Target, a response regulatory domain-containing protein from Pseudomonadota (possibly one domain of a longer protein): MRILLVDDDPFMLSMLADMLEDLGQLNVRSESDARQALLVLPQYRPDLLVCDLSMPEMDGIEFLRKAADSHFGGTVALLSGMDAGIRQAAETLARAHGLTLLGTIAKPATPAALAELLTQAAARRAG
Starting binder, a 64-residue minibinder: PLSPAERREEAERRARLYESALASFRELIESKGARLGPDNPEVRFLVRAKNTLQPLYEEFARAQ

Predicted structure:
Amino acid sequence: MRILLVDDDPFMLSMLADMLEDLGQLNVRSESDARQALLVLPQYRPDLLVCDLSMPEMDGIEFLRKAADSHFGGTVALLSGMDAGIRQAAETLARAHGLTLLGTIAKPATPAALAELLTQAAARRAG
Amino acid sequence: PLSPAERREEAERRARLYESALASFRELIESKGARLGPDNPEVRFLVRAKNTLQPLYEEFARAQ
């Protein structure tokens, strides 16, 4: 499973990557710039994209729209410190763009939340 | 490529999701804006997201 992490906070990226490695994930790539992440998508072809909602210059909503426009075929999860209502509205929007959204992870991310996400991503790959 | 019927079904499904997302953003802006004020970071995010989404939905609907 190839995983792409997109978050402007390098501490968050490092922490997420460490948690995923502890969960047995060997193919994790991090991008701190949403525009660079868009360039990486067709080359890396991630099975799971974990994207922060609050990013400078290009927020996660705009990023996901552009990923959908580029025909991203993997699964998506959103990472956010915003409340559940905002997260749920953002989930509906991602689905409106045609993406396969697994759900949202509240910041700070926990190993348990990531483990659940990985289970859902694996189920979708099998399908 | 999708058949004409499949394209209409997909367009209708996505239109309903866009309308639902827009309705949710408007409701959240109203309720949180009244309680927290327009300068609250969540309110500002919601307003920006709604303003970005509205013209995209209109363009999507017309392209059908």

Response regulator domains typically relay signals in bacterial two-component systems. The site combined a greasy helical surface (Ile86, Ala89, Leu93, Ala96) with charged and polar neighbours: Asp59, Glu62, Arg65, Asp83 and His97.

Two binder helices covered it. On helix 1, Arg14, Leu17, Tyr18, Ala21, Phe25, Leu28 and Lys32 ran from target His97 towards Asp83. On helix 2, Glu42, Phe45, Leu46, Arg48, Leu53 and Leu56 completed the contact. The structures and the verdicts on binding were all computed, and no experiment stands behind them.

## R48W

Binder Arg48, on helix 2, formed a salt bridge with target Asp59. The substitution put a large, neutral tryptophan there. Predicted affinity decreased sharply relative to the current lead, so Arg48 stayed. The model could not place the complex reliably, leaving no new contacts to read. Loss of the charge pair with Asp59 probably contributed.

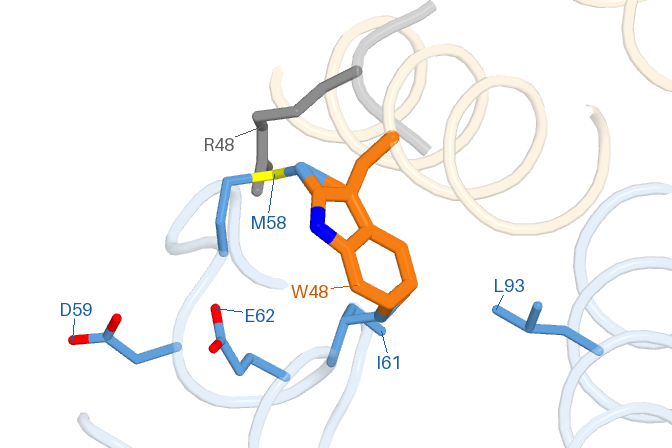
Close-up of R48W near target Asp59 and its neighbours, with the old side chain in gray, the new one in orange and target residues in blue. Throughout, dashed lines are the polar contacts of just the one model drawn; the text follows the consensus of the predictions, so the two can differ.

## T52R

Thr52, one helical turn further along helix 2, had no steady contact with the target. The substitution gave it a long, positive side chain. Against the target, T52R was predicted to make a better binder, and it was carried forward. Arg52 formed salt bridges with target Asp59 and Glu62, while Arg48 gave up its own bridge to Asp59. The likely gain was a positive charge placed to serve two acidic residues.

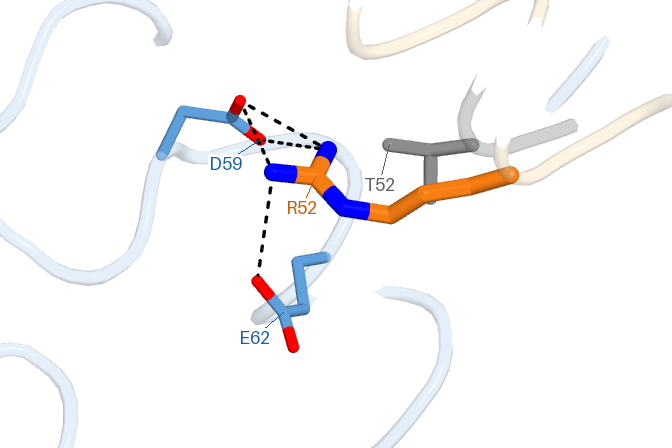
Close-up of T52R with target Asp59 and Glu62.

## Y18N

Tyr18, in the middle of helix 1, lay against target Leu93, Ala96 and His97 and hydrogen-bonded to His97. Asparagine is polar but much smaller and has no ring. The candidate was predicted to behave as a badly compromised binder, and Tyr18 was kept. No trustworthy pose came out, so the new contacts are unknown. Losing the aromatic surface is the likeliest cause.

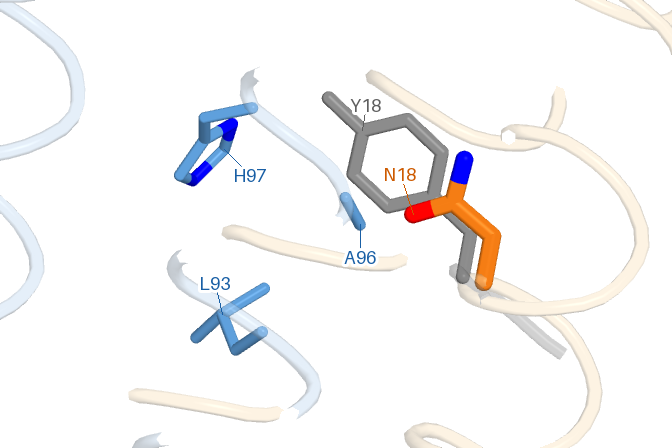
Close-up of Y18N with target Leu93, Ala96 and His97.

## L56D

Leu56, near the end of the helix 2 contact, rested against target Arg65. The substitution exchanged a greasy side chain for a negative one. The predicted affinity class was improved, by a large margin, and L56D joined T52R in the current lead. Asp56 formed a salt bridge with Arg65 and also touched His97, although Arg52 lost its bridge to Glu62. An acid probably suits the positive Arg65 better than leucine does.

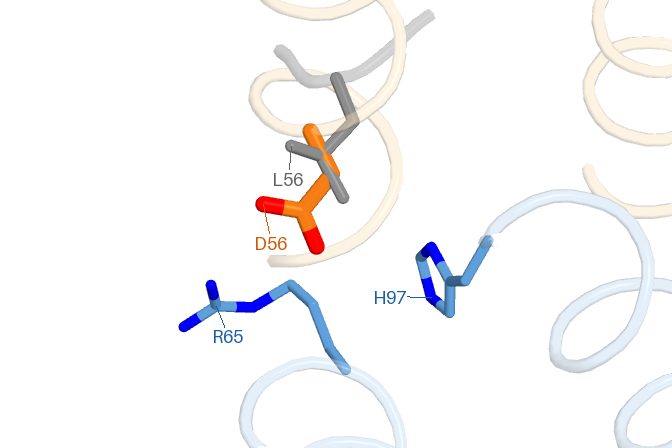
Close-up of L56D with target Arg65 and His97.

## L17S

Leu17, on helix 1, covered target Thr92, Arg95 and Ala96. Serine is smaller and polar. Set against the current lead, the candidate was predicted to be far worse, and Leu17 stayed. Ser17 kept only the contact with Ala96, and Lys32 also lost its packing against Asp83. The shrunken greasy contact is a plausible reason.

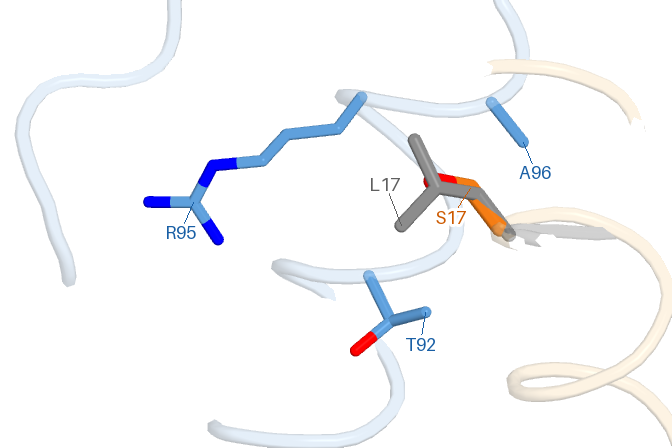
Close-up of L17S with target Thr92, Arg95 and Ala96.

## R14F/Y18F/D56L

This candidate changed three residues at once. Arg14 hydrogen-bonded to the backbone of target Ala96 and His97, Tyr18 contacted Leu93, Ala96 and His97, and Asp56 paired with Arg65. Predicted affinity decreased greatly relative to the current lead, and none of the three was kept. The binder settled in a different pose: Phe14 moved to Met82, Asp83 and Ile86, Phe18 reached only Ile86, and Leu56 made marginal contact with Gly85. Removing both charged side chains may have cost the original placement, but the shares cannot be separated.

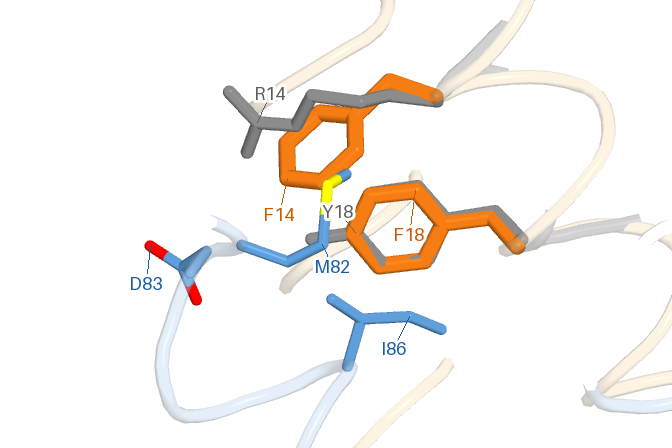
Close-up of R14F and Y18F near target Met82, Asp83 and Ile86, with the old binder laid onto the new pose.

## R14N/F25Y/L46W

Here Arg14, with its hydrogen bonds to the backbone of Ala96 and His97, became asparagine. Phe25, lying against target Ile61, Ala89 and Leu93, became tyrosine, and Leu46, resting on Ile86, became tryptophan. Against the target, the trio was predicted to make a far worse binder, and the lead was unchanged. The pose shifted again. Asn14 came only loosely near Ser54, Tyr25 exchanged Ile61 for Thr92, and Trp46 landed on Ala96. The shorter Asn14 may have contributed, but no single substitution can be blamed.

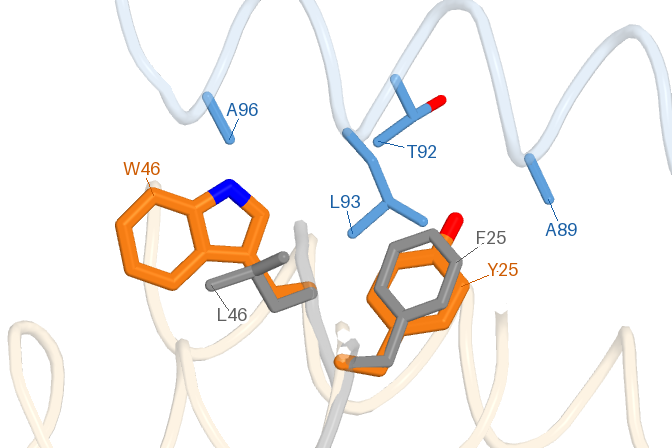
Close-up of F25Y and L46W near target Ala89, Thr92, Leu93 and Ala96, with the old binder laid onto the new pose.

## F25I

Phe25 was then changed alone, from its position against target Ile61, Ala89 and Leu93. Isoleucine is still greasy but has no ring and less reach. The candidate was predicted to behave as a severely compromised binder, and Phe25 remained. Ile25 kept Leu93 but lost Ile61 and Ala89, and Tyr18 lost its contact with Leu93. The pocket apparently needed the larger side chain.

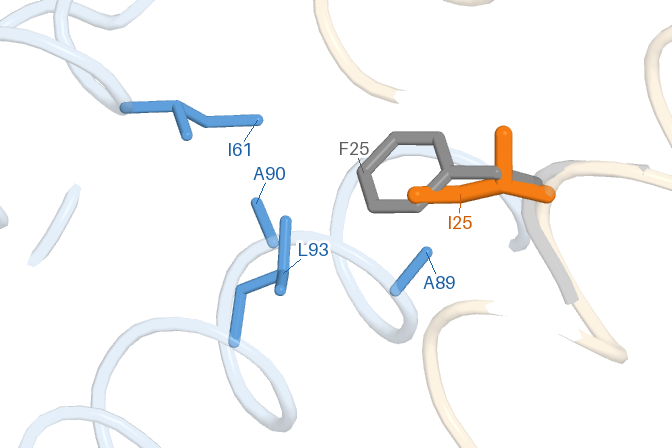
Close-up of F25I with target Ile61, Ala89, Ala90 and Leu93.

## Y18F

This substitution removed only the hydroxyl of Tyr18, which had hydrogen-bonded to target His97 while the ring met Leu93, Ala96 and His97. The predicted affinity class was essentially unaltered, and the lead kept tyrosine. Phe18 held all three packing contacts and lost only the hydrogen bond. The ring therefore seems to matter more here than the hydroxyl.

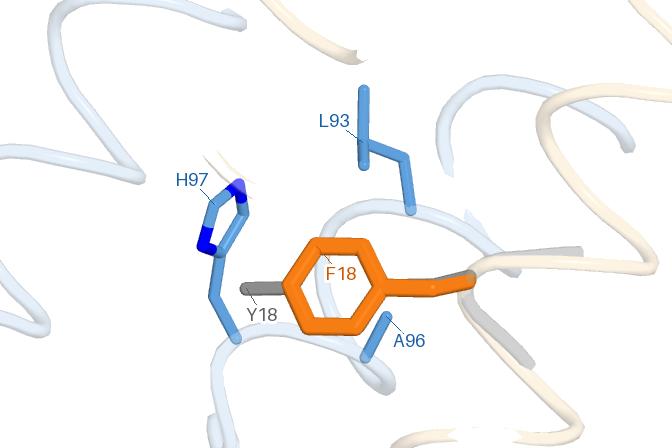
Close-up of Y18F with target Leu93, Ala96 and His97.

## K32L

Lys32, towards the end of helix 1, formed a salt bridge with target Asp83 and lay against Ile86. Leucine is greasy and uncharged. Compared with the current lead, the candidate was predicted to be about equivalent, and Lys32 was retained. Leu32 kept Ile86 but lost Asp83, while Glu42 gained a contact with Met82. Greasy contact may have offset the lost charge pair.

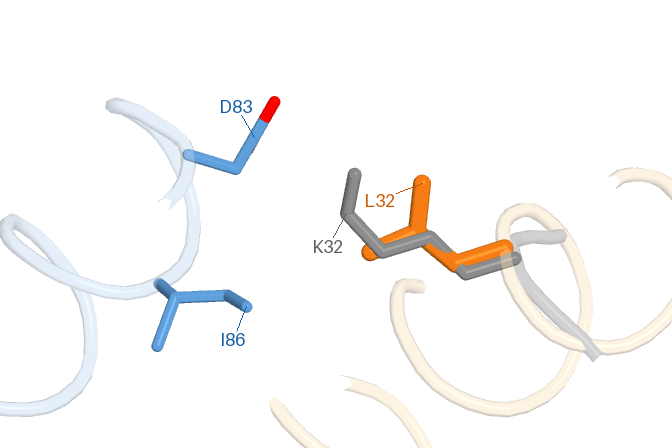
Close-up of K32L with target Asp83 and Ile86.

## Y18L/S24M/F45M

Three residues changed together. Tyr18 held its usual contacts with Leu93, Ala96 and His97, Ser24 only grazed Ala89, and Phe45 sat among target Leu53, Asp59, Ile61, Met82 and Ile86. Predicted affinity decreased relative to the current lead, and the set was dropped. In a different pose, Leu18 touched Ile86, Met24 reached Ile61, Glu62, Arg65 and Leu93, and Met45 met only Thr92. Met24's new contacts did not make up for the loss of two aromatic rings, though the three effects remain entangled.

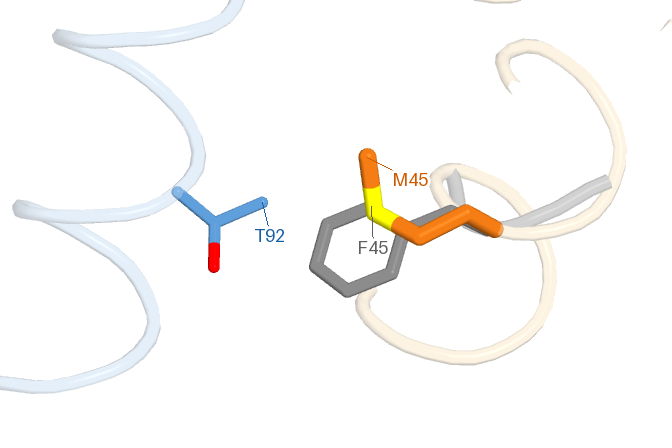
Close-up of F45M near target Thr92, with the old binder laid onto the new pose.

## A21V

Ala21, on the inner face of helix 1, touched target Thr92 and Leu93. Valine is only modestly larger. Against the target, A21V was predicted to make a far worse binder, and alanine stayed. Val21 added a contact with Ala89, but Arg14 lost its hydrogen bond to the backbone of His97 and Leu17 lost Arg95. The extra bulk probably disturbed a close fit.

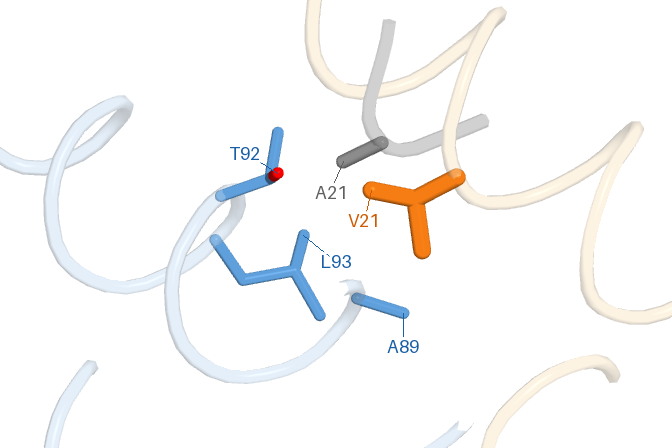
Close-up of A21V with target Ala89, Thr92 and Leu93.

## S20E/S31R/L53I

Ser20 came only marginally near target Thr92, Ser31 had no steady contact, and Leu53 rested on Leu93. The candidate was predicted to behave as an improved binder, and all three substitutions entered the current lead. Glu20 now made proper contact with Thr92, Arg31 still touched nothing steadily, and Ile53 stayed on Leu93. Glu42 lost its hydrogen bond to the backbone of Asp83. These contacts hardly explain the gain, and none of the three can be credited separately.

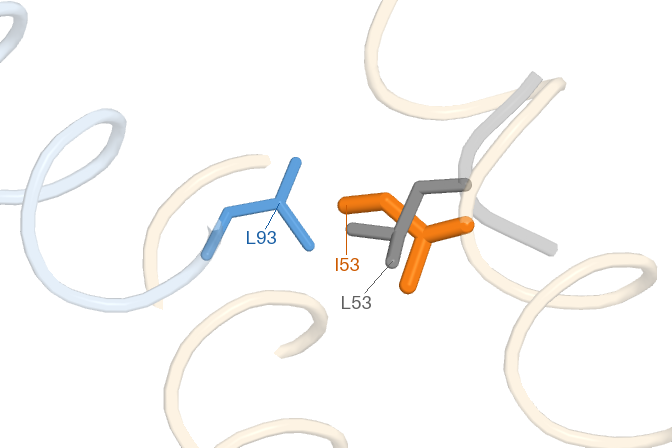
Close-up of L53I with target Leu93.

## A49N

Ala49, on helix 2, came close to target Ile61 without firm contact. Asparagine added a polar side chain. The predicted affinity class was about unaltered, and alanine was kept. Asn49 hydrogen-bonded to Asp59 and lay against Ile61. Asp59 was already paired with Arg52, which may be why the extra bond added little.

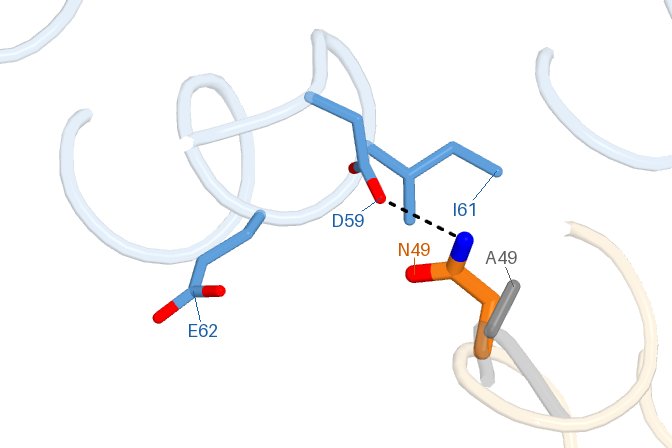
Close-up of A49N with target Asp59, Ile61 and Glu62.

## L28S

Leu28, on helix 1, covered target Gly85 and Ile86. Serine is small and polar. Judged against the current lead, the candidate was predicted to be far worse, and Leu28 stayed. Ser28 had no steady contact, and Asp56 lost its touch on His97. Uncovering greasy Ile86 is the likely cost.

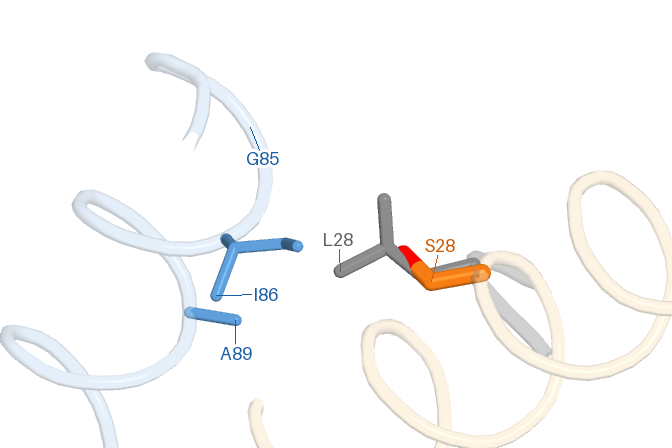
Close-up of L28S with target Gly85, Ile86 and Ala89.

## Y18F/A21L/F45Y

Tyr18 contacted Leu93, Ala96 and His97, Ala21 touched Thr92 and Leu93, and Phe45 met Leu53, Asp59, Ile61 and Met82. Predicted affinity decreased greatly relative to the current lead, and nothing was carried forward. No reliable pose emerged. Y18F had been neutral alone, so suspicion falls on the larger Leu21 or on Tyr45, without a way to choose.

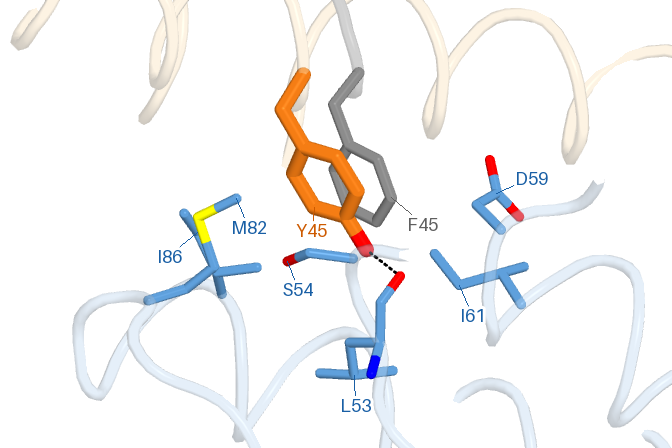
Close-up of F45Y with target Leu53, Ser54, Asp59, Ile61, Met82 and Ile86.

## I53W

Ile53, on helix 2, rested on target Leu93. Tryptophan is much bulkier. Against the target, I53W was predicted to make a far worse binder, and isoleucine stayed. Trp53 still touched Leu93, but Asp56 lost His97. The contacts explain little of so large a drop, though excess size is a possibility.

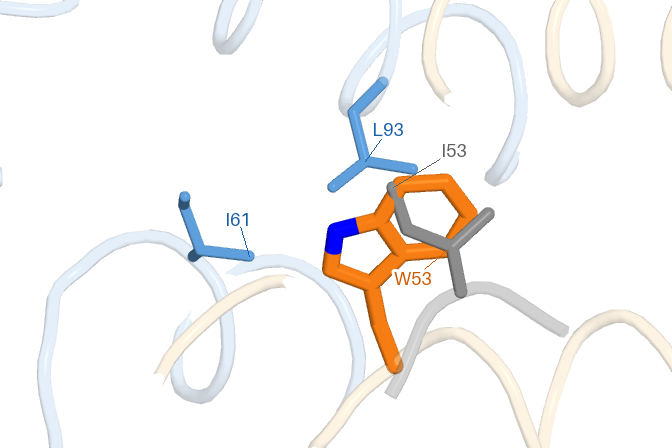
Close-up of I53W with target Ile61 and Leu93.

## Y18E

Tyr18 again started from Leu93, Ala96 and His97. Glutamate replaced its ring with a negative charge. The candidate was predicted to behave as a heavily compromised binder, and tyrosine was kept. Glu18 only brushed Ala96, and Asp56 lost its packing against Arg65. The missing aromatic surface is the probable reason, as with asparagine.

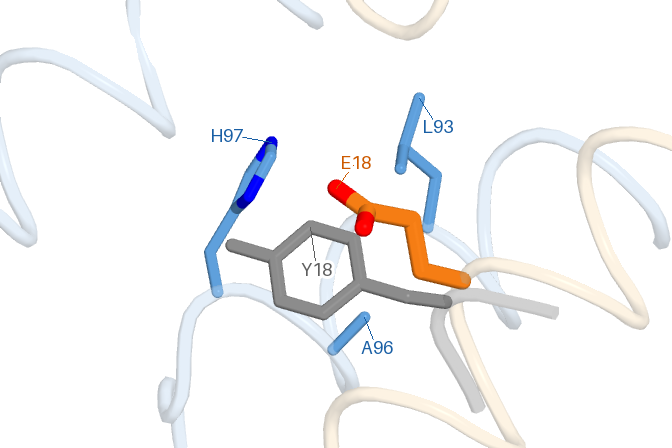
Close-up of Y18E with target Leu93, Ala96 and His97.

## E42D

Glu42, on helix 2, lay against target Ile86 with its negative charge near that of Asp83. Aspartate is shorter but equally charged. The predicted affinity class was about unaltered, and glutamate stayed. Asp42 kept both the packing and the awkward like-charge proximity, which fits the flat result.

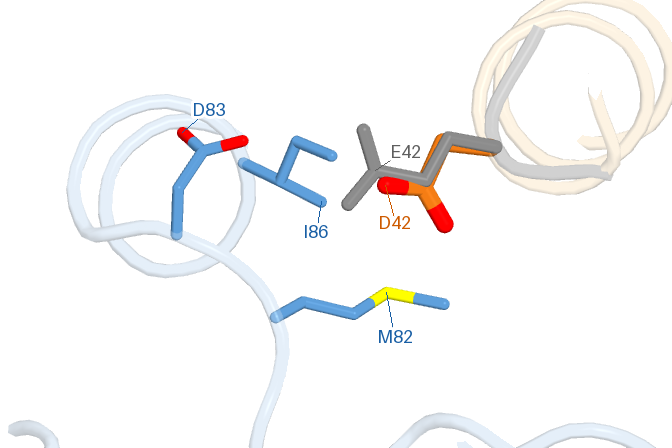
Close-up of E42D with target Met82, Asp83 and Ile86.

## The final lead

The overall best design carried T52R, L56D, S20E, S31R and L53I, and was predicted to be a far better binder than the start: PLSPAERREEAERRARLYEEALASFRELIERKGARLGPDNPEVRFLVRAKNRIQPDYEEFARAQ

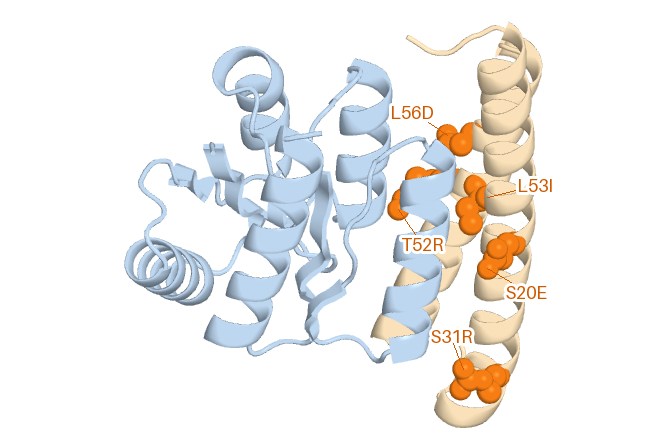
The whole final complex, with the target in pale blue, the binder in pale orange and the side chains that differ from the start as orange spheres.

## What this target wants from a binder

The predictions favor a greasy helix 1 face with closely matched sizes. Leucine suits positions 17 and 28, where serine was costly. Position 25 wants phenylalanine rather than isoleucine. Position 18 needs an aromatic ring, and tyrosine or phenylalanine will do. Position 21 should stay small, since even valine was harmful.

On helix 2, charge should answer charge: arginine at 52 for Asp59, and aspartate at 56 for Arg65. Leucine or isoleucine fits position 53, while tryptophan does not. Tryptophan is also best avoided at 48. Phenylalanine at 45 and arginine at 14 look worth keeping, but they changed only in combinations, so that advice is tentative.

Positions 32, 42 and 49 tolerated the single substitutions tried, which suggests that an extra polar contact there is not automatically a gain. The benefit of S20E/S31R/L53I belongs to the set until its members are tested apart.